The binder covers a patch of ClpS, the adaptor of the ATP-dependent Clp protease, where a stretch of beta sheet lies beside a helix carrying lysine and arginine side chains. This ClpS comes from Bacteroidota, and the design is a 94-residue minibinder. Nothing here has been assayed: all structures and effects on binding are a model's predictions.

Target sequence: MNTTEPYKAESEEADLLVADGNRYQLVVWNDEVNTFQWVIETLIEVCGHTPEQAEQSAMIIHTKGKYAVKEGAYNVLKSMRDTIVERGINATIEELSEK

Starting binder: QYRYKKFNPVRKGDNIVEFEIEADDDPDADIKVTVRIYDADTGELLEELSLYLPKNPNKQTFYVEIGNEIHKATVTIDGTTLTLTFDGEELEAQ

Computed backbone of the complex, before any changes:
Amino acid sequence: MNTTEPYKAESEEADLLVADGNRYQLVVWNDEVNTFQWVIETLIEVCGHTPEQAEQSAMIIHTKGKYAVKEGAYNVLKSMRDTIVERGINATIEELSEK
Amino acid sequence: QYRYKKFNPVRKGDNIVEFEIEADDDPDADIKVTVRIYDADTGELLEELSLYLPKNPNKQTFYVEIGNEIHKATVTIDGTTLTLTFDGEELEAQ
Repeated sequence: MNTTEPYKAESEEADLLVADGNRYQLVVWNDEVNTFQWVIETLIEVCGHTPEQAEQSAMIIHTKGKYAVKEGAYNVLKSMRDTIVERGINATIEELSEK
Repeated sequence: QYRYKKFNPVRKGDNIVEFEIEADDDPDADIKVTVRIYDADTGELLEELSLYLPKNPNKQTFYVEIGNEIHKATVTIDGTTLTLTFDGEELEAQ
């Protein structure tokens, strides 16, 4: 089993000051309503993924049920999340864990 | 009109799950959902996460991973009332 695994090893943050602007993730969730292609198009148009990134992200969403498609400042992600939700795709903003 | 509710814990397999929901008056501010997952045998807090949901529309679906399974929940805000459905069952507030 690869230990690099489904979550990133914690970047060493013991003494890091985490910039407030990068403490959040935009998480997109799988559902049975949205087509694979619609998710891809949304990731490209809203999150700025390349077509290759979007296809890979959509595959992970489908197979794992969710994927963090963007990290960044809360307000930036909120704008993206609101647009994604308007398109009928389930998305949430989550705080990054400090460990 | 600040809205706050903490819901009675629910057992799912080897875990106890607890939801806490708050939403302030600002229509542009998100709903904050705190999810706490405990070991059902030891009572140890295993995971705590904060989720941020829009207020519009007033019914919002979100998902939580518990014990490697994904569970579905829905928050509804109607006036001052917060309700939560988790795995199809409306939870009782504390």

At the outset, binder residues L51 to L53 run along target T92 to E94, while binder loop residues D28, D30 and P54 meet the helix bearing Y74, K78 and R81. Binder Y63 and I70 rest against target W29, and binder E65 pairs with target K66. Each variant is made from, and compared with, the best design so far, called the template.

## Variant 1: D30E and Y52K

Binder D30 hydrogen-bonds to target Y74 and forms salt bridges with K78 and R81. Binder Y52 lies against target Y74 and I93, and its backbone bonds to R81 and I93. With both changed, predicted binding is sharply reduced. The model cannot place the binder reliably, and either change could be responsible.

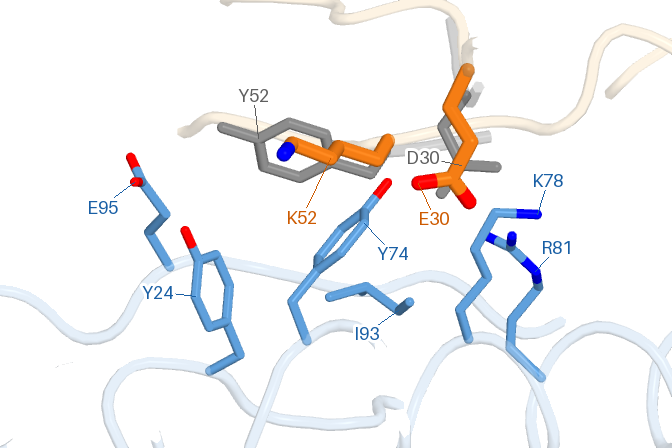
Y52K and D30E laid onto the template's pose near target Y74, K78, R81 and I93, with old side chains gray, new ones orange and target residues blue. Only one of the repeated predictions is pictured each time, with dashes for its possible hydrogen bonds; the description keeps to bonds found in a majority of the models.

## Variant 2: L51I and L82A

Binder L51 leans on target E94, whereas binder L82 makes no consistent contact. The pair badly underperforms in silico, leaving no dependable pose. Isoleucine may fit poorly, or alanine may loosen the binder's fold; the effects cannot be separated.

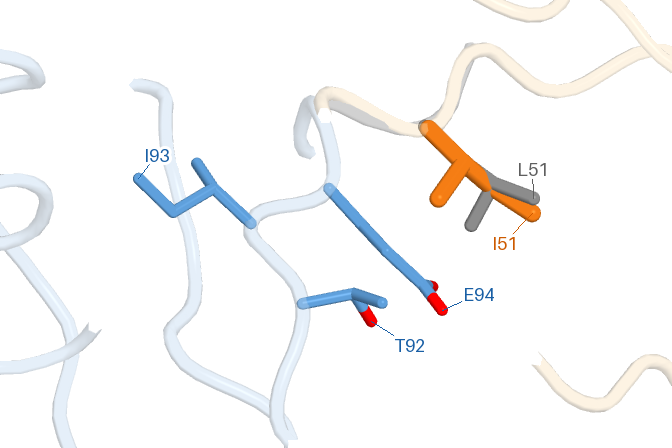
L51I overlaid on the template's pose, beside target T92, I93 and E94.

## Variant 3: L51H

Histidine replaces the leucine that touches target E94. Predicted binding is essentially unchanged, and the template stays. H51 keeps that contact and adds a hydrogen bond, and binder L49 now reaches E94 too. However, packing is lost between binder Y63 and target N90, and between binder I70 and target W29, so gains and losses may cancel.

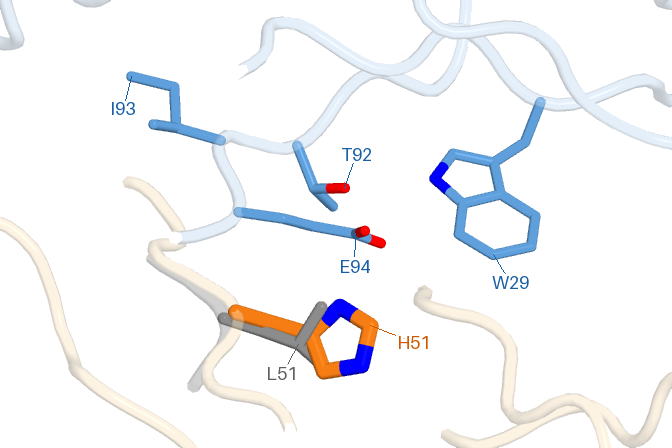
L51H with target W29, T92, I93 and E94.

## Variant 4: L51Y

The same leucine, next to target E94, becomes tyrosine. This variant is inferior by the score, and its placement is uncertain. A large ring may be hard to accommodate beside the target strand.

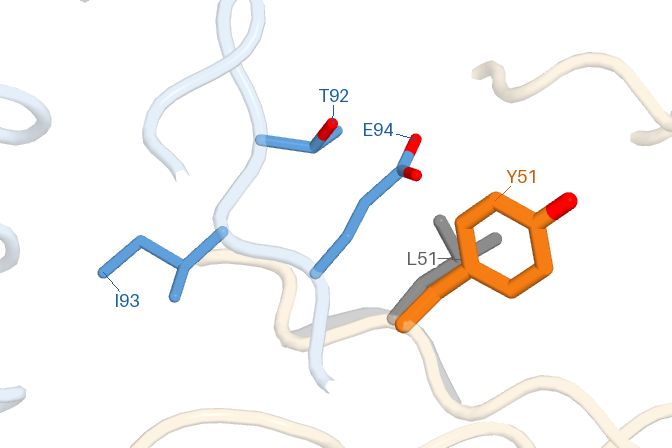
L51Y alongside target T92, I93 and E94.

## Variant 5: E65W

Binder E65, the salt-bridge partner of target K66, becomes tryptophan. Predicted binding is greatly reduced. No clear docking emerges, plausibly because a bulky neutral ring cannot replace the charge pair.

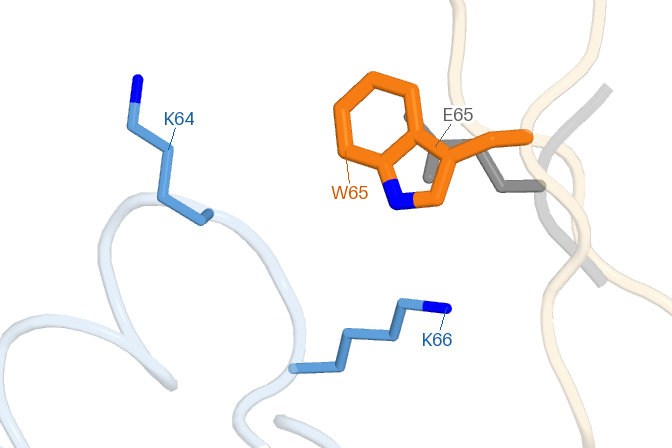
E65W near target K64 and K66.

## Variant 6: Y52I

Isoleucine takes the place of the tyrosine resting on target Y74 and I93. The result is far inferior by the score, with no trustworthy pose. Isoleucine could make the same backbone hydrogen bonds, so the likely loss is the ring's broad packing surface.

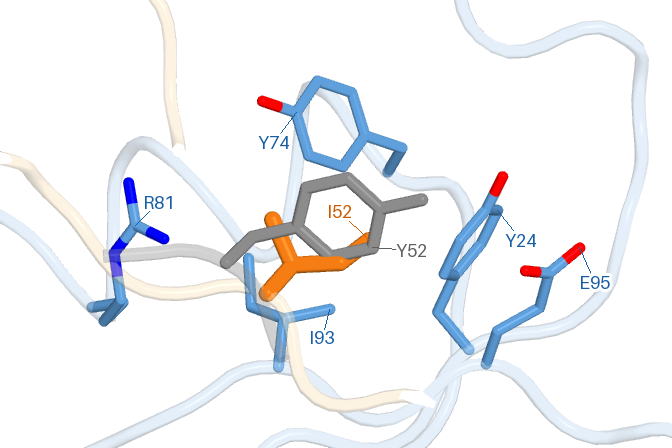
Y52I among target Y24, Y74, R81, I93 and E95.

## Variant 7: V64I

Binder V64, which only grazes target W29, grows by one carbon. In silico the variant performs about level with the template and is not kept. I64 also just brushes W29, suggesting a peripheral position.

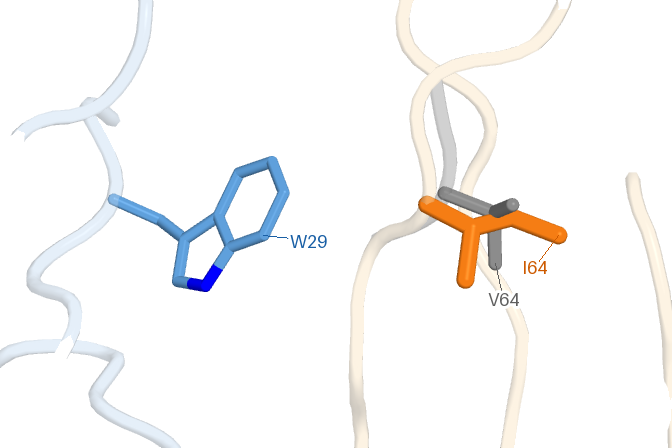
V64I next to target W29.

## Variant 8: E65A

Alanine replaces the glutamate paired with target K66. Predicted binding is reduced, and the model is unsure where the binder sits. Since alanine adds no bulk, the missing salt bridge is the simplest explanation.

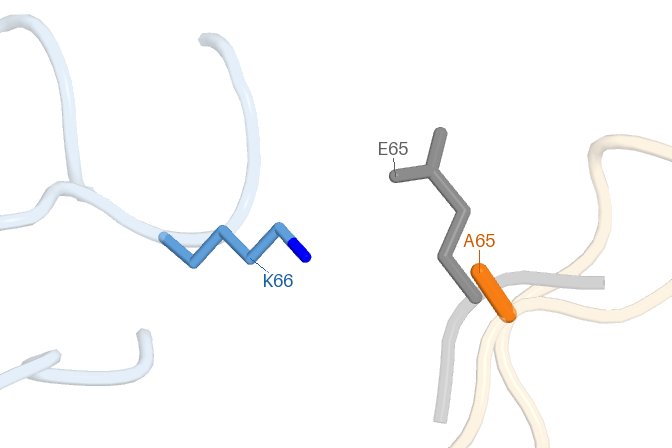
E65A with target K66.

## Variant 9: D30W

Tryptophan goes in for the aspartate that engages target Y74, K78 and R81. It underperforms in silico by a wide margin. The complex is poorly defined, probably reflecting the lost negative charge and perhaps crowding against the helix.

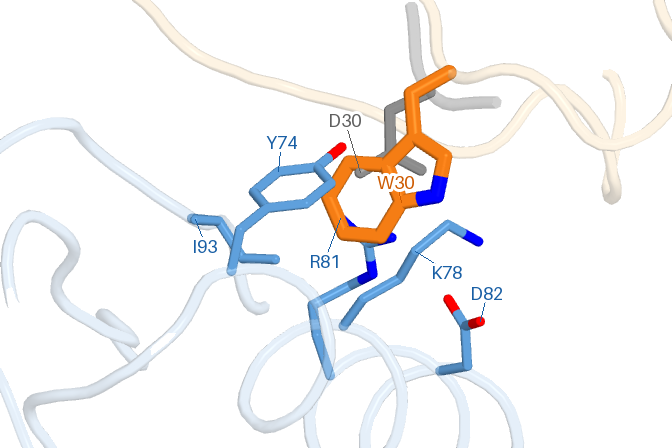
D30W superimposed on the template's pose, with target Y74, K78, R81 and D82.

## Variant 10: E65I

The glutamate bridging to target K66 becomes isoleucine. By the score, this is inferior to the template, and no reliable arrangement appears. Isoleucine generally suits strands, but that apparently does not compensate for the charge.

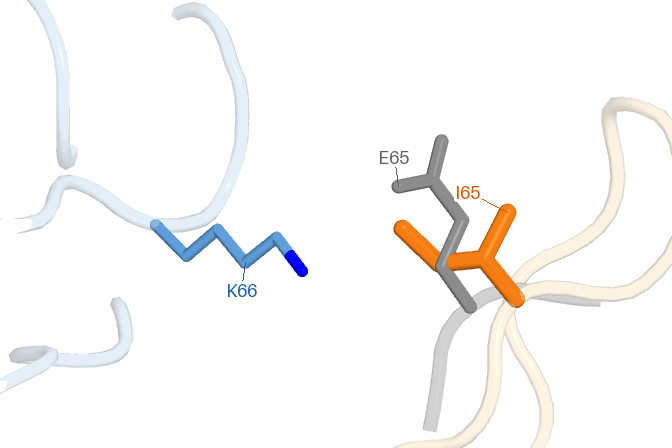
E65I beside target K66.

## Variant 11: L51F and E65R

These changes affect the leucine against target E94 and the glutamate paired with target K66. Together they leave predicted binding much reduced and the pose unresolved. Arginine could repel K66, and phenylalanine may fit as poorly as tyrosine seems to, but neither is tested alone.

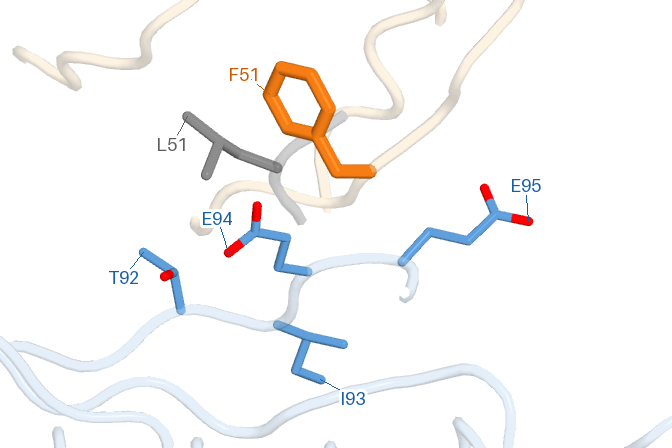
L51F along target T92, I93, E94 and E95.

## Variant 12: D30A

Binder D30, in contact with target Y74, K78 and R81, is trimmed to alanine. The score marks this as far inferior, and the binder finds no convincing position. Small and large neutral replacements both suffer, which points to the carboxylate itself.

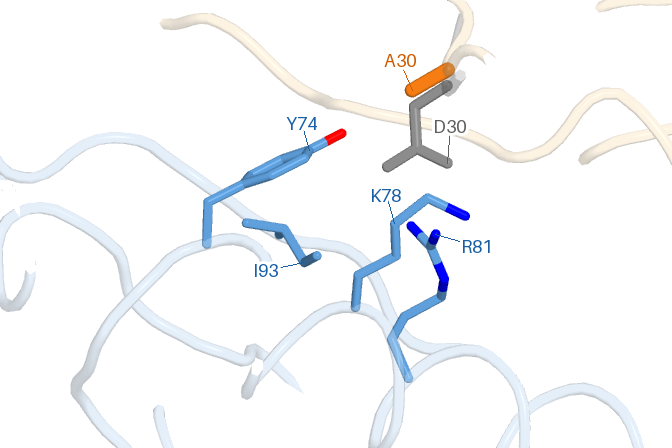
D30A laid onto the template's pose, near target Y74, K78 and R81.

## Variant 13: Y52M

Methionine replaces the ring lying against target Y74 and I93. Predicted binding is heavily reduced, and the new contacts cannot be read with confidence. Taken with Y52I, this suggests that hydrophobicity alone is insufficient and that tyrosine's shape or hydroxyl matters.

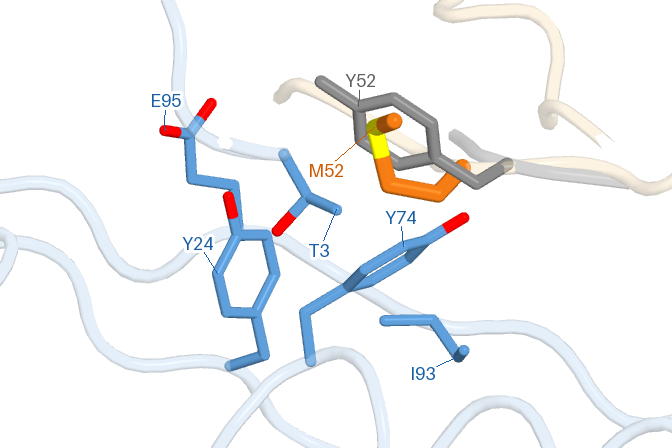
Y52M with target Y24, Y74, I93 and E95.

## Variant 14: P54D

Binder P54, a loop residue pressed against target R81, becomes aspartate. The variant strongly underperforms in silico. Although an acid might pair with R81, no settled pose results. Proline may hold the loop in shape, and target D82 could repel the new charge.

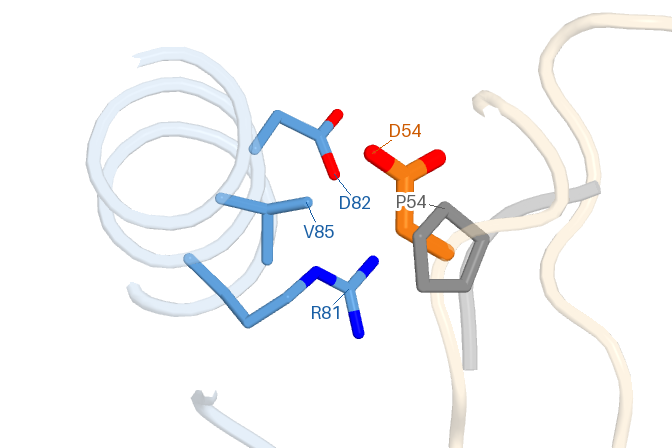
P54D near target R81, D82 and V85.

## Variant 15: S50V

Binder S50, in only glancing contact with target I93, E94 and E95, becomes valine. Predicted binding is improved, and this becomes the template. V50 packs against target E95 and forms a backbone-to-backbone hydrogen bond with it. Valine's preference for strands probably steadies this segment, extending the pairing already present between binder Y52 and target I93.

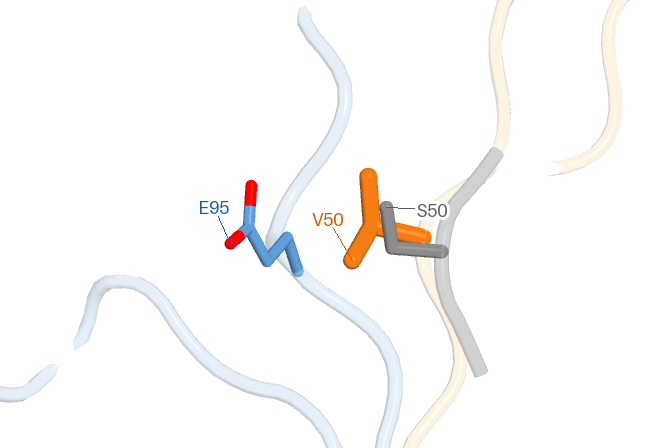
S50V beside target E95.

## Variant 16: D28A and F62M

In the V50 template, binder D28 bonds through its backbone to target K78, and binder F62 skims target T92. The double change is inferior by the score. A28 retains the backbone bond and M62 lightly touches target W29, but binder E65 loses its salt bridge to target K66. That loss may explain the result, though it cannot be assigned to either change.

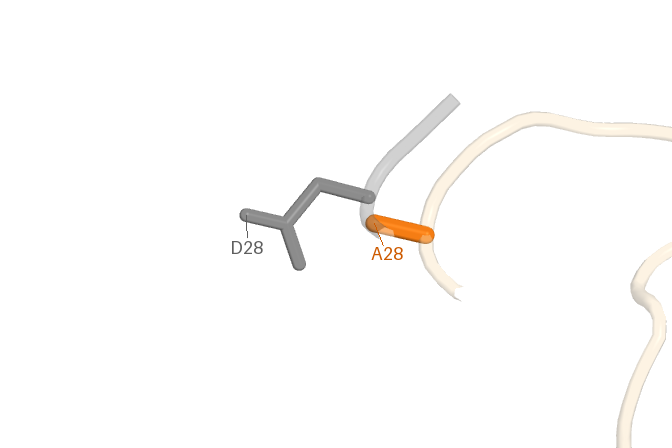
D28A, with no target residue close enough to be drawn.

## Variant 17: D30N and E65G

In this template, binder D30 bonds to target Y74 and pairs with R81, while binder E65 pairs with target K66. Predicted binding is severely reduced, with no credible docking. Both acids are neutralized at once, so the result fits the earlier single changes without showing which costs more.

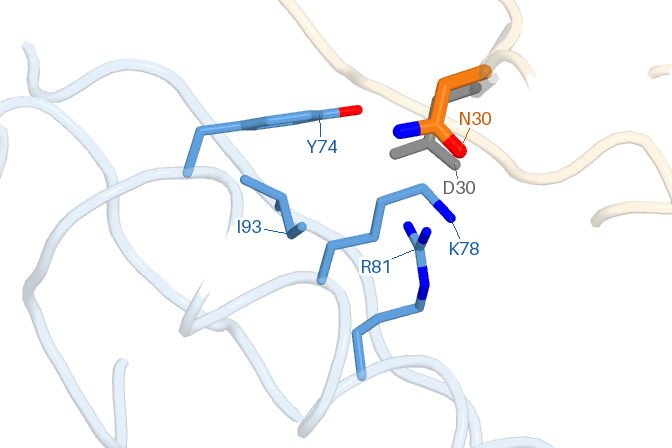
D30N overlaid on the template's pose, with target Y74, K78, R81 and I93.

## Variant 18: L49R and L51S

Binder L49 has no persistent target contact, and binder L51 rests on target E94. This variant far outperforms the template in silico, and both changes are kept. S51 hydrogen-bonds to E94, a sensible match between a small donor and a carboxylate. R49 sits near target K66, a like charge that would ordinarily be unfavorable. The contacts do not fully explain the gain: H51 also bonds to E94 without net benefit, and neither change is isolated here.

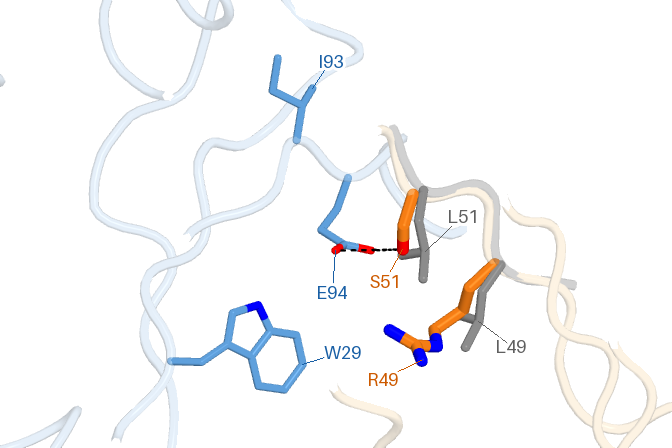
L51S and L49R with target W29, I93 and E94.

## The best design

Variant 18 is the best overall. It carries L49R, S50V and L51S, and its predicted binding is greatly improved over the start, with a confidently modelled interface.

Final binder: QYRYKKFNPVRKGDNIVEFEIEADDDPDADIKVTVRIYDADTGELLEERVSYLPKNPNKQTFYVEIGNEIHKATVTIDGTTLTLTFDGEELEAQ

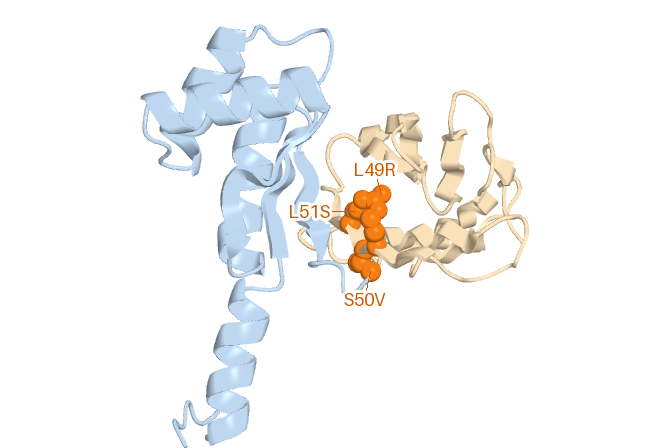
The final complex, with the target pale blue, the binder pale orange and side chains that differ from the start as orange spheres.

## What ClpS wants from a binder

The predictions favor a binder strand that pairs with the backbone of target I93 and E95. On it, they prefer valine at position 50 and tyrosine at 52, which in the final model packs among target Y24, Y74, I93 and E95 and hydrogen-bonds to E95. Serine at 51 with arginine at 49 is favored as a combination.

Around that strand, they favor two acids: binder D30 facing target Y74, K78 and R81, and binder E65 facing target K66. Binder P54 is best kept against target R81. Binder Y63 and I70 cover target W29, although no alternatives are tested there.

The changes to avoid, on these predictions, are neutralizing either acid, replacing binder Y52 with an aliphatic side chain, putting a ring as large as tyrosine at 51, and trading the proline at 54 for aspartate.